# Designing an antibody Fv against a Thermococcaceae cofactor biosynthesis protein

The target is a dinitrogenase iron-molybdenum cofactor biosynthesis domain-containing protein from Thermococcaceae, or possibly one domain of it. The site combines a charged loop near the N-terminus with neighbouring strands and a patch near the C-terminus.

Target sequence: MHIVVATTRGGLDDFVSQHFGRAQTFTVVDVDESGNITDVRVVPNPAHSAPRAAGIQAAQFCIDNGANAVIAGTFGPNASQVLQTAGIKFISVPPMMTVEQAIKTFLHEEL

Starting Fv: VH: QVQLQESGPGLVAPSQSLSITCTVSGFSITNKDINWVRQPPGKGLEWLGMIINEFQPSYNSALKSRLSISKDNSKSQVFLKMNSLHTDDTARYYCARQRRAGLLYWGQGTTVTVSS VL: DIVLTQSPASLSASVGETVTITCRASGNIDNKLAWYQQKQGKSPQLLVYYASRLADGVPSRFSGSGSGTQYSLKINSLQPDDFGSYYCQHSYNQPSTFGGGTKLEIK

Backbone model:
């Protein structure tokens, strides 16, 4: 399972970014069938500097990278629509939640 | 109990390389954010770089051409290598773990002196 | 690269006084600012993370504040143990830069 989390610095120890579309990076977390984290990658968000439609571009980037779920503080209506149409689950989390905490909370609720 | 401990060469000649090992206990370093920071005598802190995934180290922009950071998760070790040493590289070298937008756990540091 | 400008570079104060140290970022760092205390000959210790959250075990006389590009560390009722050097650092992106430091000396 590929879970994509909006971040700035990135990694499990970083906080989830408040806004999905213009996040500086995405932290891509791979999780096995037992719920164990098997890999953590930090990739630049190409939509961060987009002149327009950053939310749509960020959502499309997540689709193209095979995301099963996406986590951020908030999602705009355009990003939400693209993710929903693609069948990708997207989850808003409260401020001050680390990537690791968000992944664990998501996995607990899905299992 | 979390502990990071740096081990380095002490004294190194100019133009040579230094290698420092950060040995970690109390948590798994796998996919964790480990950083290197140095401090020249009487001066401030300088971030050198970091590693999370063994394939994605990041470096200080000014030192990038001379730095290499790697890790061995099974040995709980993170490595710093710096090539082409100058006397200005004389400093105390620290490894530290990043958590929640801060370097929460620091090693004691190891002093490296670059001198003829 | 984001540059942190820390001021003052040095500060003299008496026990019981209140002091404020400032850190200005050259770009928005989204509250991903930490403050460290370093006593001479020791490793830095985290005081504040995420601009305003105290690290575990840090006395409540320390407080962090700010947002965007402007941040401050305030120390109320200075104790003898509070003298040393203080650094700000951002972890917004890479490189993760430090401020130049503030040396806090007893008057």
């Amino acid at each position: 399972m590929h879970i994509v989390v909006a971040t700035t610095r990135g990694g499990l120890d970083d906080f989830v970014s408040q806004h999905f579309g213009r996040a500086q990076t995405f932290t891509v977390v791979d999780v096995d069938e037992s719920g164990n984290i098997t890999d953590v990658r930090v990739v630049p968000n190409p939509a961060h500097s987009a002149p327009r439609a950053a939310g749509i571009q960020a959502a499309q980037f997540c689709i193209d990278n095979g995301a099963n779920a996406v986590i951020a503080g908030t999602f705009g209506p355009n990003a939400s629509q693209v993710l929903q149409t693609a069948g990708i689950k997207f989850i808003s989390v409260p401020p001050m939640m680390t990537v690791e905490q968000a992944i664990k909370t998501f996995l607990h609720e899905e299992l | 109990q979390v502990q990071l401990q740096e081990s380095g060469p002490g004294l190194v000649a100019p133009s040579q390389s230094l290698s420092i090992t950060c040995t970690v206990s109390g948590f798994s370093i796998t996919n964790k954010d480990i950083n290197w920071v140095r401090q020249p005598p009487g001066k401030g802190l300088e971030w050198l770089g970091m590693i999370i995934n063994e394939f994605q180290p990041s470096y200080n922009s000014a030192l990038k051409s001379r730095l290499s950071i790697s890790k061995d998760n099974s040995k709980s070790q993170v490595f710093l290598k710096m090539n082409s040493l100058h006397t200005d590289d004389t400093a105390r070298y620290y490894c530290a773990r990043q958590r929640r937008a801060g370097l929460l756990y620091w090693g004691q540091g190891t002093t490296v002196t670059v001198s003829s | 690269d984001i540059v942190l400008t820390q001021s003052p570079a040095s500060l003299s104060a008496s026990v019981g006084e209140t002091v404020t140290i400032t850190c200005r970022a050259s770009g928005n760092i989204d509250n991903k600012l930490a403050w460290y205390q370093q006593k001479q000959g020791k490793s830095p210790q985290l005081l504040v993370y995420y601009a305003s959250r105290l690290a575990d075990g840090v006395p409540s006389r320390f407080s962090g504040s700010g947002s965007g590009t402007q941040y401050s560390l305030k120390i109320n009722s200075l104790q003898p143990d509070d003298f040393g050097s203080y650094y700000c650092q951002h972890s917004y992106n890479q490189p993760s830069t430090f401020g130049g430091g503030t040396k806090l000396e007893i008057k």

H: and L: mark the antibody's heavy and light chains, each numbered sequentially, and unprefixed residues belong to the target. All structures and outcomes here were predicted by modelling, without experimental testing.

## The framework edge and CDR-H1

The first mutant, L:tyrosine 49 to isoleucine, left predicted binding about the same. This framework tyrosine had no stable target contact, and isoleucine only grazed Phe15. New hydrogen bonds from H:Ala101 and L:Lys32 to the target backbone brought no net benefit, so the starting design stayed.

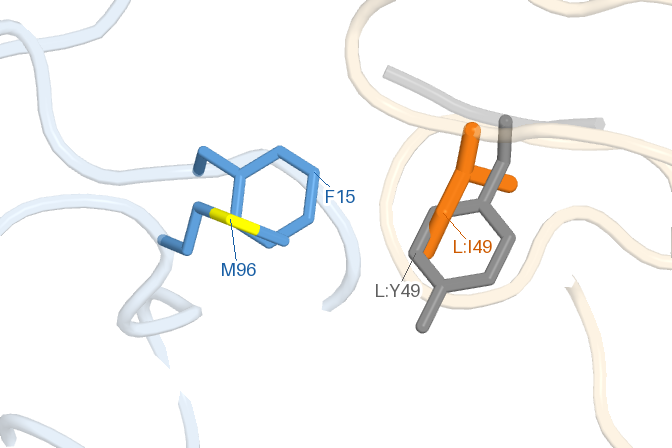
L:tyrosine 49 to isoleucine near Phe15 and Met96, with the old side chain gray, the new one orange and target residues blue. Throughout, dashed lines are the polar contacts of just the one model drawn; some don't hold up in repeat predictions, and the text doesn't count them.

Changing H:asparagine 31 to lysine was strongly disfavored by the calculation. The CDR-H1 asparagine had rested against Val40, whereas the mutant could not be placed reliably on the target. A long, charged side chain may fit poorly beside that valine.

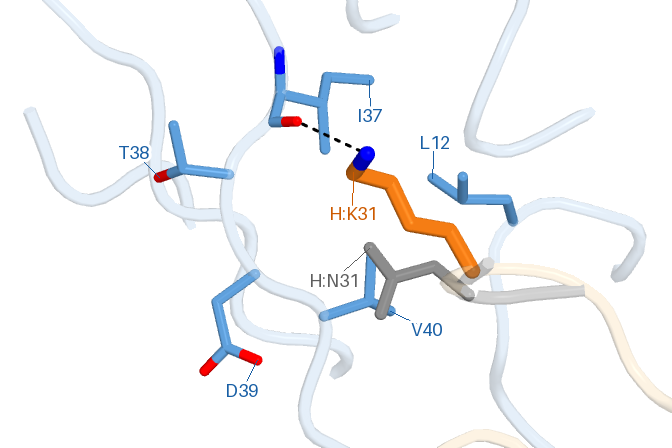
H:asparagine 31 to lysine, with Leu12, Asp39 and Val40.

## Around Arg9 and Asp13

H:aspartate 33 to glutamate with L:tyrosine 92 to methionine was predicted to weaken binding greatly. H:Asp33 had formed a salt bridge with Arg9. In CDR-L3, L:Tyr92 had packed against Thr8 and Gln24, hydrogen bonding to Gln24 and, through its backbone, to Thr8 and Arg9. No dependable complex emerged. Either the longer acid or the missing ring could have been responsible.

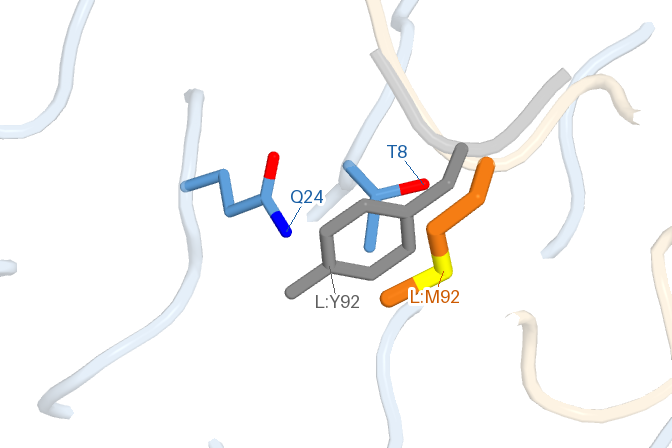
L:tyrosine 92 to methionine beside Thr8 and Gln24.

The calculation also strongly disfavored H:aspartate 33 to glycine with L:arginine 53 to tyrosine, leaving the binding mode uncertain. Glycine removed the carboxylate that had paired with Arg9, while tyrosine replaced a CDR-L2 side chain lying against Met96. The lost charge is a plausible cause, but the two effects could not be separated.

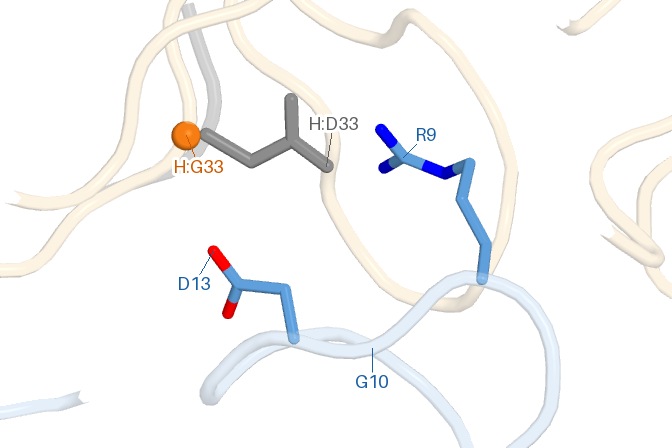
H:aspartate 33 to glycine, with Arg9, Gly10 and Asp13.

Combining H:arginine 97 to methionine with L:serine 91 to tyrosine was predicted to weaken binding sharply, again without a reliable complex. Methionine could not reproduce the CDR-H3 arginine's salt bridge to Asp13. The small serine had only brushed Thr8 and Arg9, and a ring there may have crowded the loop.

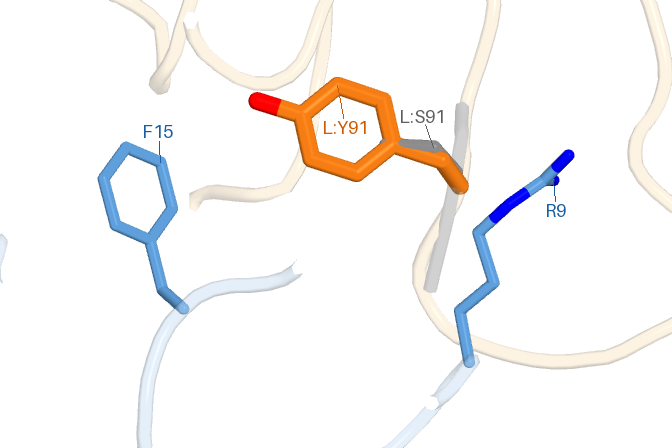
L:serine 91 to tyrosine, overlaid on the earlier design's pose near Arg9 and Phe15.

H:lysine 32 to arginine was favored by the calculation. Lysine had scarcely reached Asp13, but arginine formed salt bridges with both Asp13 and Glu100. Since the charge was unchanged, the gain probably came from the guanidinium group's longer reach and broader hydrogen bonding surface. This became the best design so far.

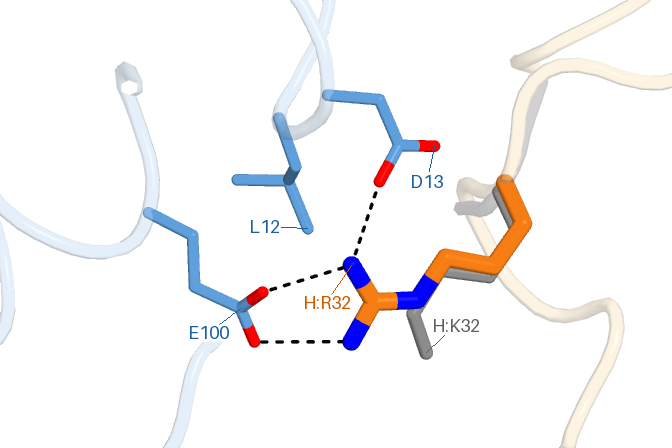
H:lysine 32 to arginine, with Leu12, Asp13 and Glu100.

## CDR-H2, CDR-L3 and the target loop

Together, H:glutamine 56 to tyrosine, L:glutamine 94 to asparagine and L:serine 96 to aspartate were predicted to strengthen binding greatly. H:Tyr56 traded a hydrogen bond to the Val42 backbone for packing on Val42 and a bond to the Arg9 backbone. L:Asn94 hydrogen bonded to Arg9 itself, where glutamine had bound its backbone. L:Asp96 turned a glancing contact into a salt bridge with Arg9.

Surrounding this arginine with complementary groups apparently outweighed the loss of H:Asn53's hydrogen bond to Asp39. All three mutations were carried forward.

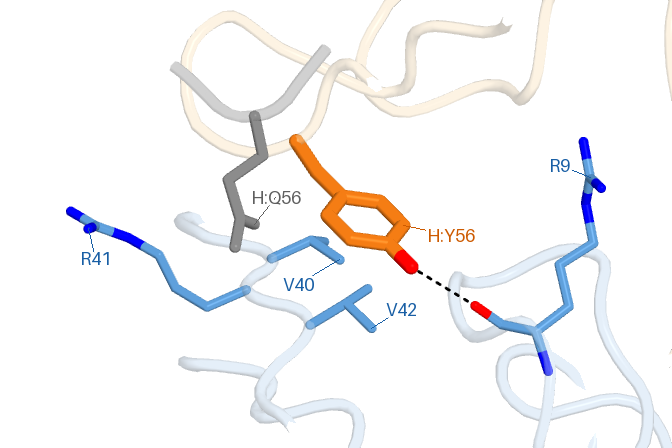
H:glutamine 56 to tyrosine, with Arg9, Val40, Arg41 and Val42.

H:asparagine 35 to glutamine made little difference to predicted binding and was not kept. The longer amide lost the hydrogen bond to Arg9, while L:Asn94 gained packing there. Perhaps the arginine's other partners made that bond dispensable.

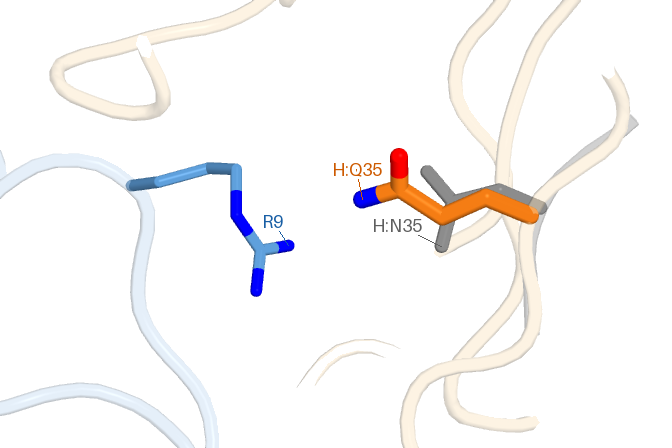
H:asparagine 35 to glutamine beside Arg9.

H:aspartate 33 to leucine plus L:tyrosine 92 to arginine was heavily disfavored, and the calculation found no convincing complex. H:Asp33 had been pairing with Arg9 and bonding through its backbone to Asp13. Leucine removed its charge, while arginine replaced the ring against Thr8 and Gln24 with a positive group near Arg9. Both could have hurt.

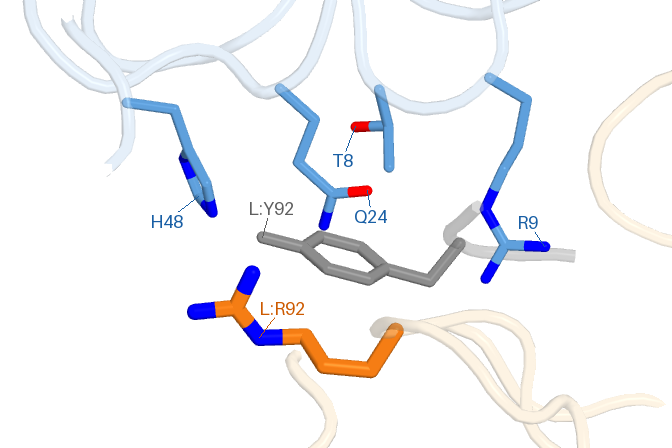
L:tyrosine 92 to arginine, with Thr8, Arg9, Gln24 and His48.

The pair H:leucine 104 to aspartate and L:tyrosine 92 to phenylalanine was predicted to strengthen binding and joined the best design so far. Phenylalanine kept the packing and backbone hydrogen bonds, giving up only the bond to Gln24, so the hydroxyl appeared expendable. Position H:104, in CDR-H3, had no lasting target contact before or after.

At Asp13, H:Arg99 gained a salt bridge, H:Arg97 lost its own, and H:Asp33 lost its backbone bond. These contacts did not clearly explain the improvement.

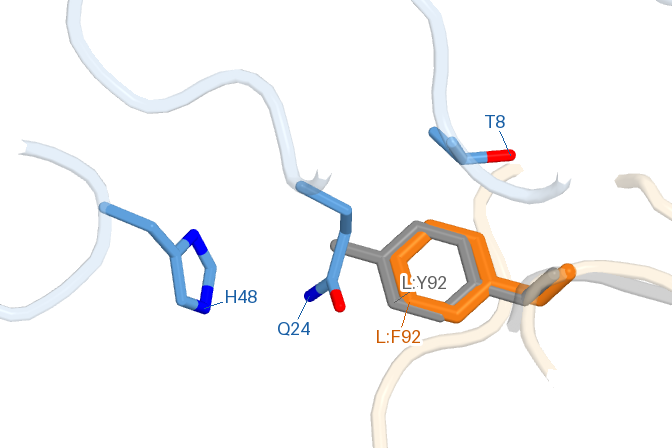
L:tyrosine 92 to phenylalanine, with Thr8, Gln24 and His48.

A mutant carrying H:isoleucine 52 to aspartate, H:tyrosine 56 to phenylalanine and L:phenylalanine 92 to threonine was strongly disfavored by the calculation. It put a charge where isoleucine had skimmed Gly10, Gly11 and Val42, removed the hydroxyl that probably bound the Arg9 backbone, and took away the ring beside Thr8. Without a trustworthy complex, no single cause stood out.

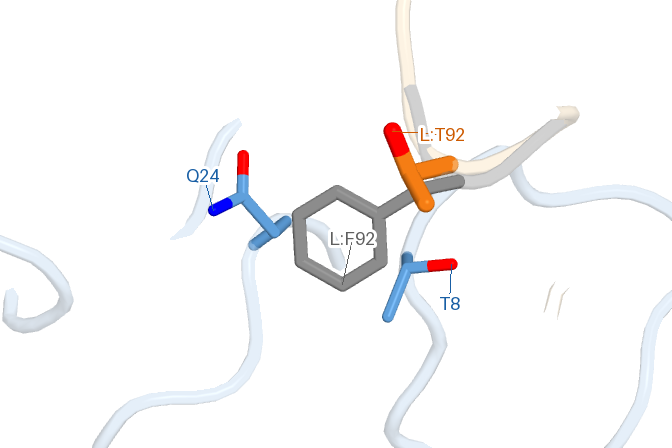
L:phenylalanine 92 to threonine, overlaid on the earlier design's pose beside Thr8 and Gln24.

## The Val40 strand and the Phe15 patch

H:asparagine 53 to isoleucine, H:phenylalanine 55 to aspartate and L:lysine 32 to methionine were together predicted to weaken binding substantially. H:Ile53 packed on Val40 and Val42 but lost the hydrogen bond to the Val40 backbone. H:Asp55 made no stable contact where the ring had lain against Arg41, showing that an opposite charge does not guarantee a salt bridge.

In CDR-L1, L:Met32 retained packing on Phe15 but lost the Thr8 hydrogen bond and Asp14 salt bridge. H:Tyr56 also lost its bond to Arg9, and L:Phe92 its hold on Thr8. New CDR-H1 packing on Leu12 and Asp13 evidently did not compensate.

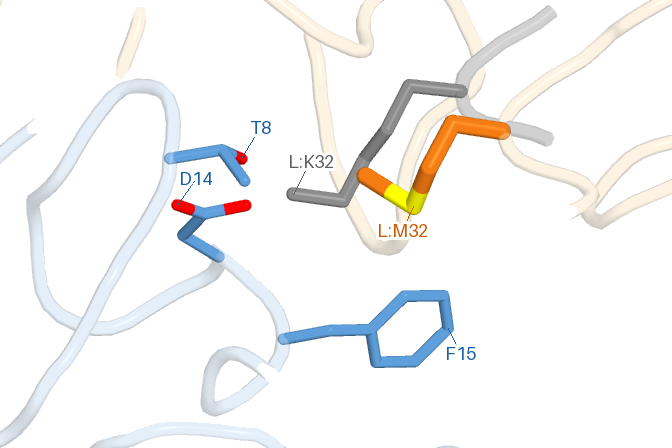
L:lysine 32 to methionine, with Thr8, Asp14 and Phe15.

The calculation disfavored H:alanine 101 to methionine with L:arginine 53 to proline. Methionine extended alanine's contact with Phe15 to Arg9 and Asp14, and proline still touched Met96. However, H:Gln98 stopped packing on Arg9 and H:Arg99 on Asp13. The added bulk may have displaced CDR-H3, although proline could also have strained CDR-L2.

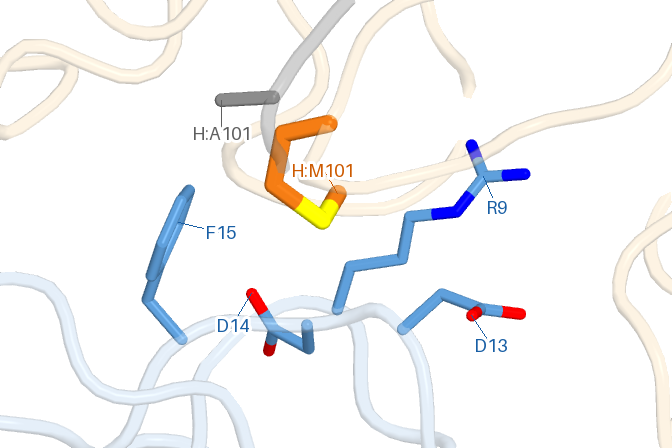
H:alanine 101 to methionine, with Arg9, Asp13, Asp14 and Phe15.

## Light-chain contacts with Arg9 and Met96

On its own, L:aspartate 96 to glutamine was predicted to weaken binding greatly. The salt bridge to Arg9 dwindled to a marginal contact, and Arg9 also lost its H:Asn35 hydrogen bond and H:Met50 packing. H:Asp33 ended up near the like-charged Asp13, and H:Tyr56 replaced H:Phe55 against Arg41. As serine had also barely reached Arg9, the carboxylate seemed to hold this arginine in place for its other partners.

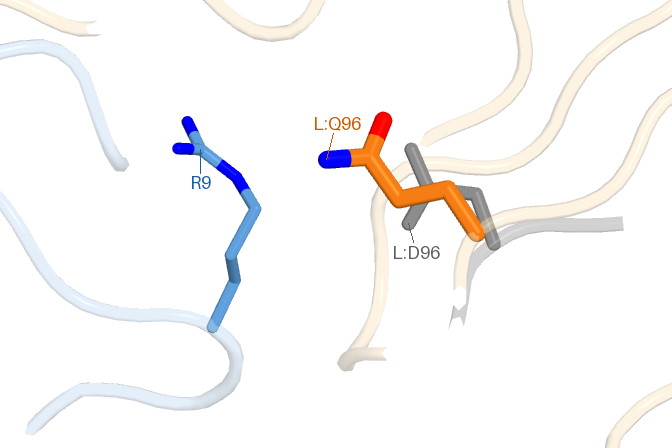
L:aspartate 96 to glutamine beside Arg9.

L:tyrosine 50 to asparagine with L:asparagine 94 to isoleucine was disfavored by the calculation. L:Asn50 still contacted Phe15 and Met96, though a small amide probably suited them less than a ring. L:Ile94 packed on Arg9 without hydrogen bonding. CDR-H2 gained contacts with Asp39 and Val40, but H:Phe55 lost its packing on Arg41 and H:Tyr56 its contacts with Arg9 and Val42.

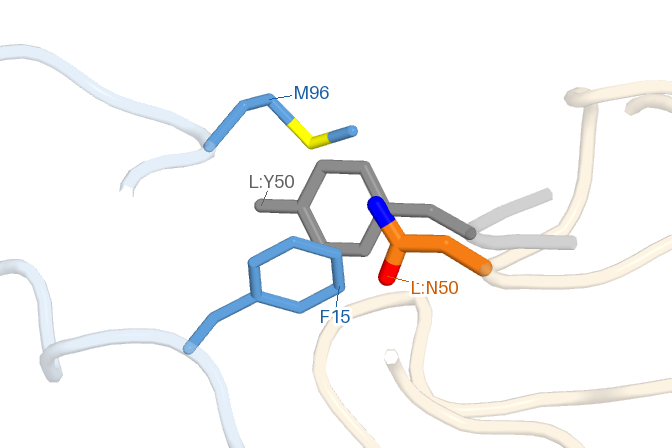
L:tyrosine 50 to asparagine, with Phe15 and Met96.

## What this surface wants

The best design overall carried the new residues H:Arg32, H:Tyr56, H:Asp104, L:Phe92, L:Asn94 and L:Asp96. It was strongly favored over the start, with a confidently modelled interface.

Final Fv: VH: QVQLQESGPGLVAPSQSLSITCTVSGFSITNRDINWVRQPPGKGLEWLGMIINEFYPSYNSALKSRLSISKDNSKSQVFLKMNSLHTDDTARYYCARQRRAGLDYWGQGTTVTVSS VL: DIVLTQSPASLSASVGETVTITCRASGNIDNKLAWYQQKQGKSPQLLVYYASRLADGVPSRFSGSGSGTQYSLKINSLQPDDFGSYYCQHSFNNPDTFGGGTKLEIK

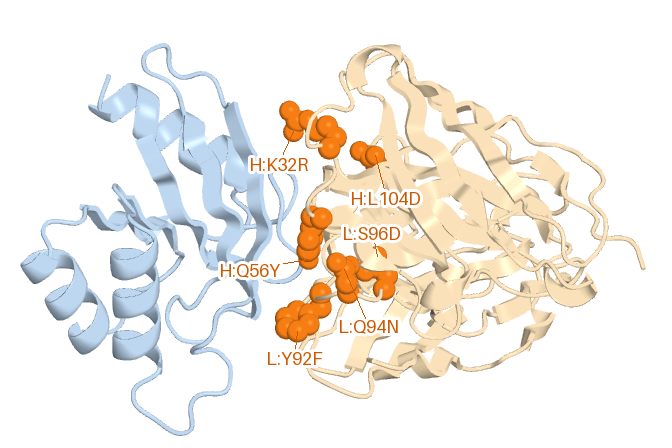
The final complex, with the target pale blue, the Fv pale orange and mutated side chains as orange spheres.

The predictions favored enclosing Arg9 with acidic and hydrogen bonding groups. The clearest evidence was for L:Asp96, working alongside H:Asp33, L:Asn94 and H:Tyr56. The target's acids called for positive partners: H:Arg32 between Asp13 and Glu100, H:Arg99 at Asp13, and L:Lys32 at Asp14.

Around these charges, the favored designs kept aromatic rings at L:92 against Thr8 and Gln24, L:50 against Phe15 and Met96, H:55 against Arg41, and H:56 against Val42. They also kept a small residue at H:101 and asparagine at H:53 for the Val40 backbone. Those preferences are less certain because they came from combined mutations.

The calculations argued most directly against lysine at H:31 and against neutralizing L:Asp96. More tentatively, they discouraged replacing H:Asp33, removing the ring at L:92, or trading well-placed polar contacts for extra hydrophobic packing.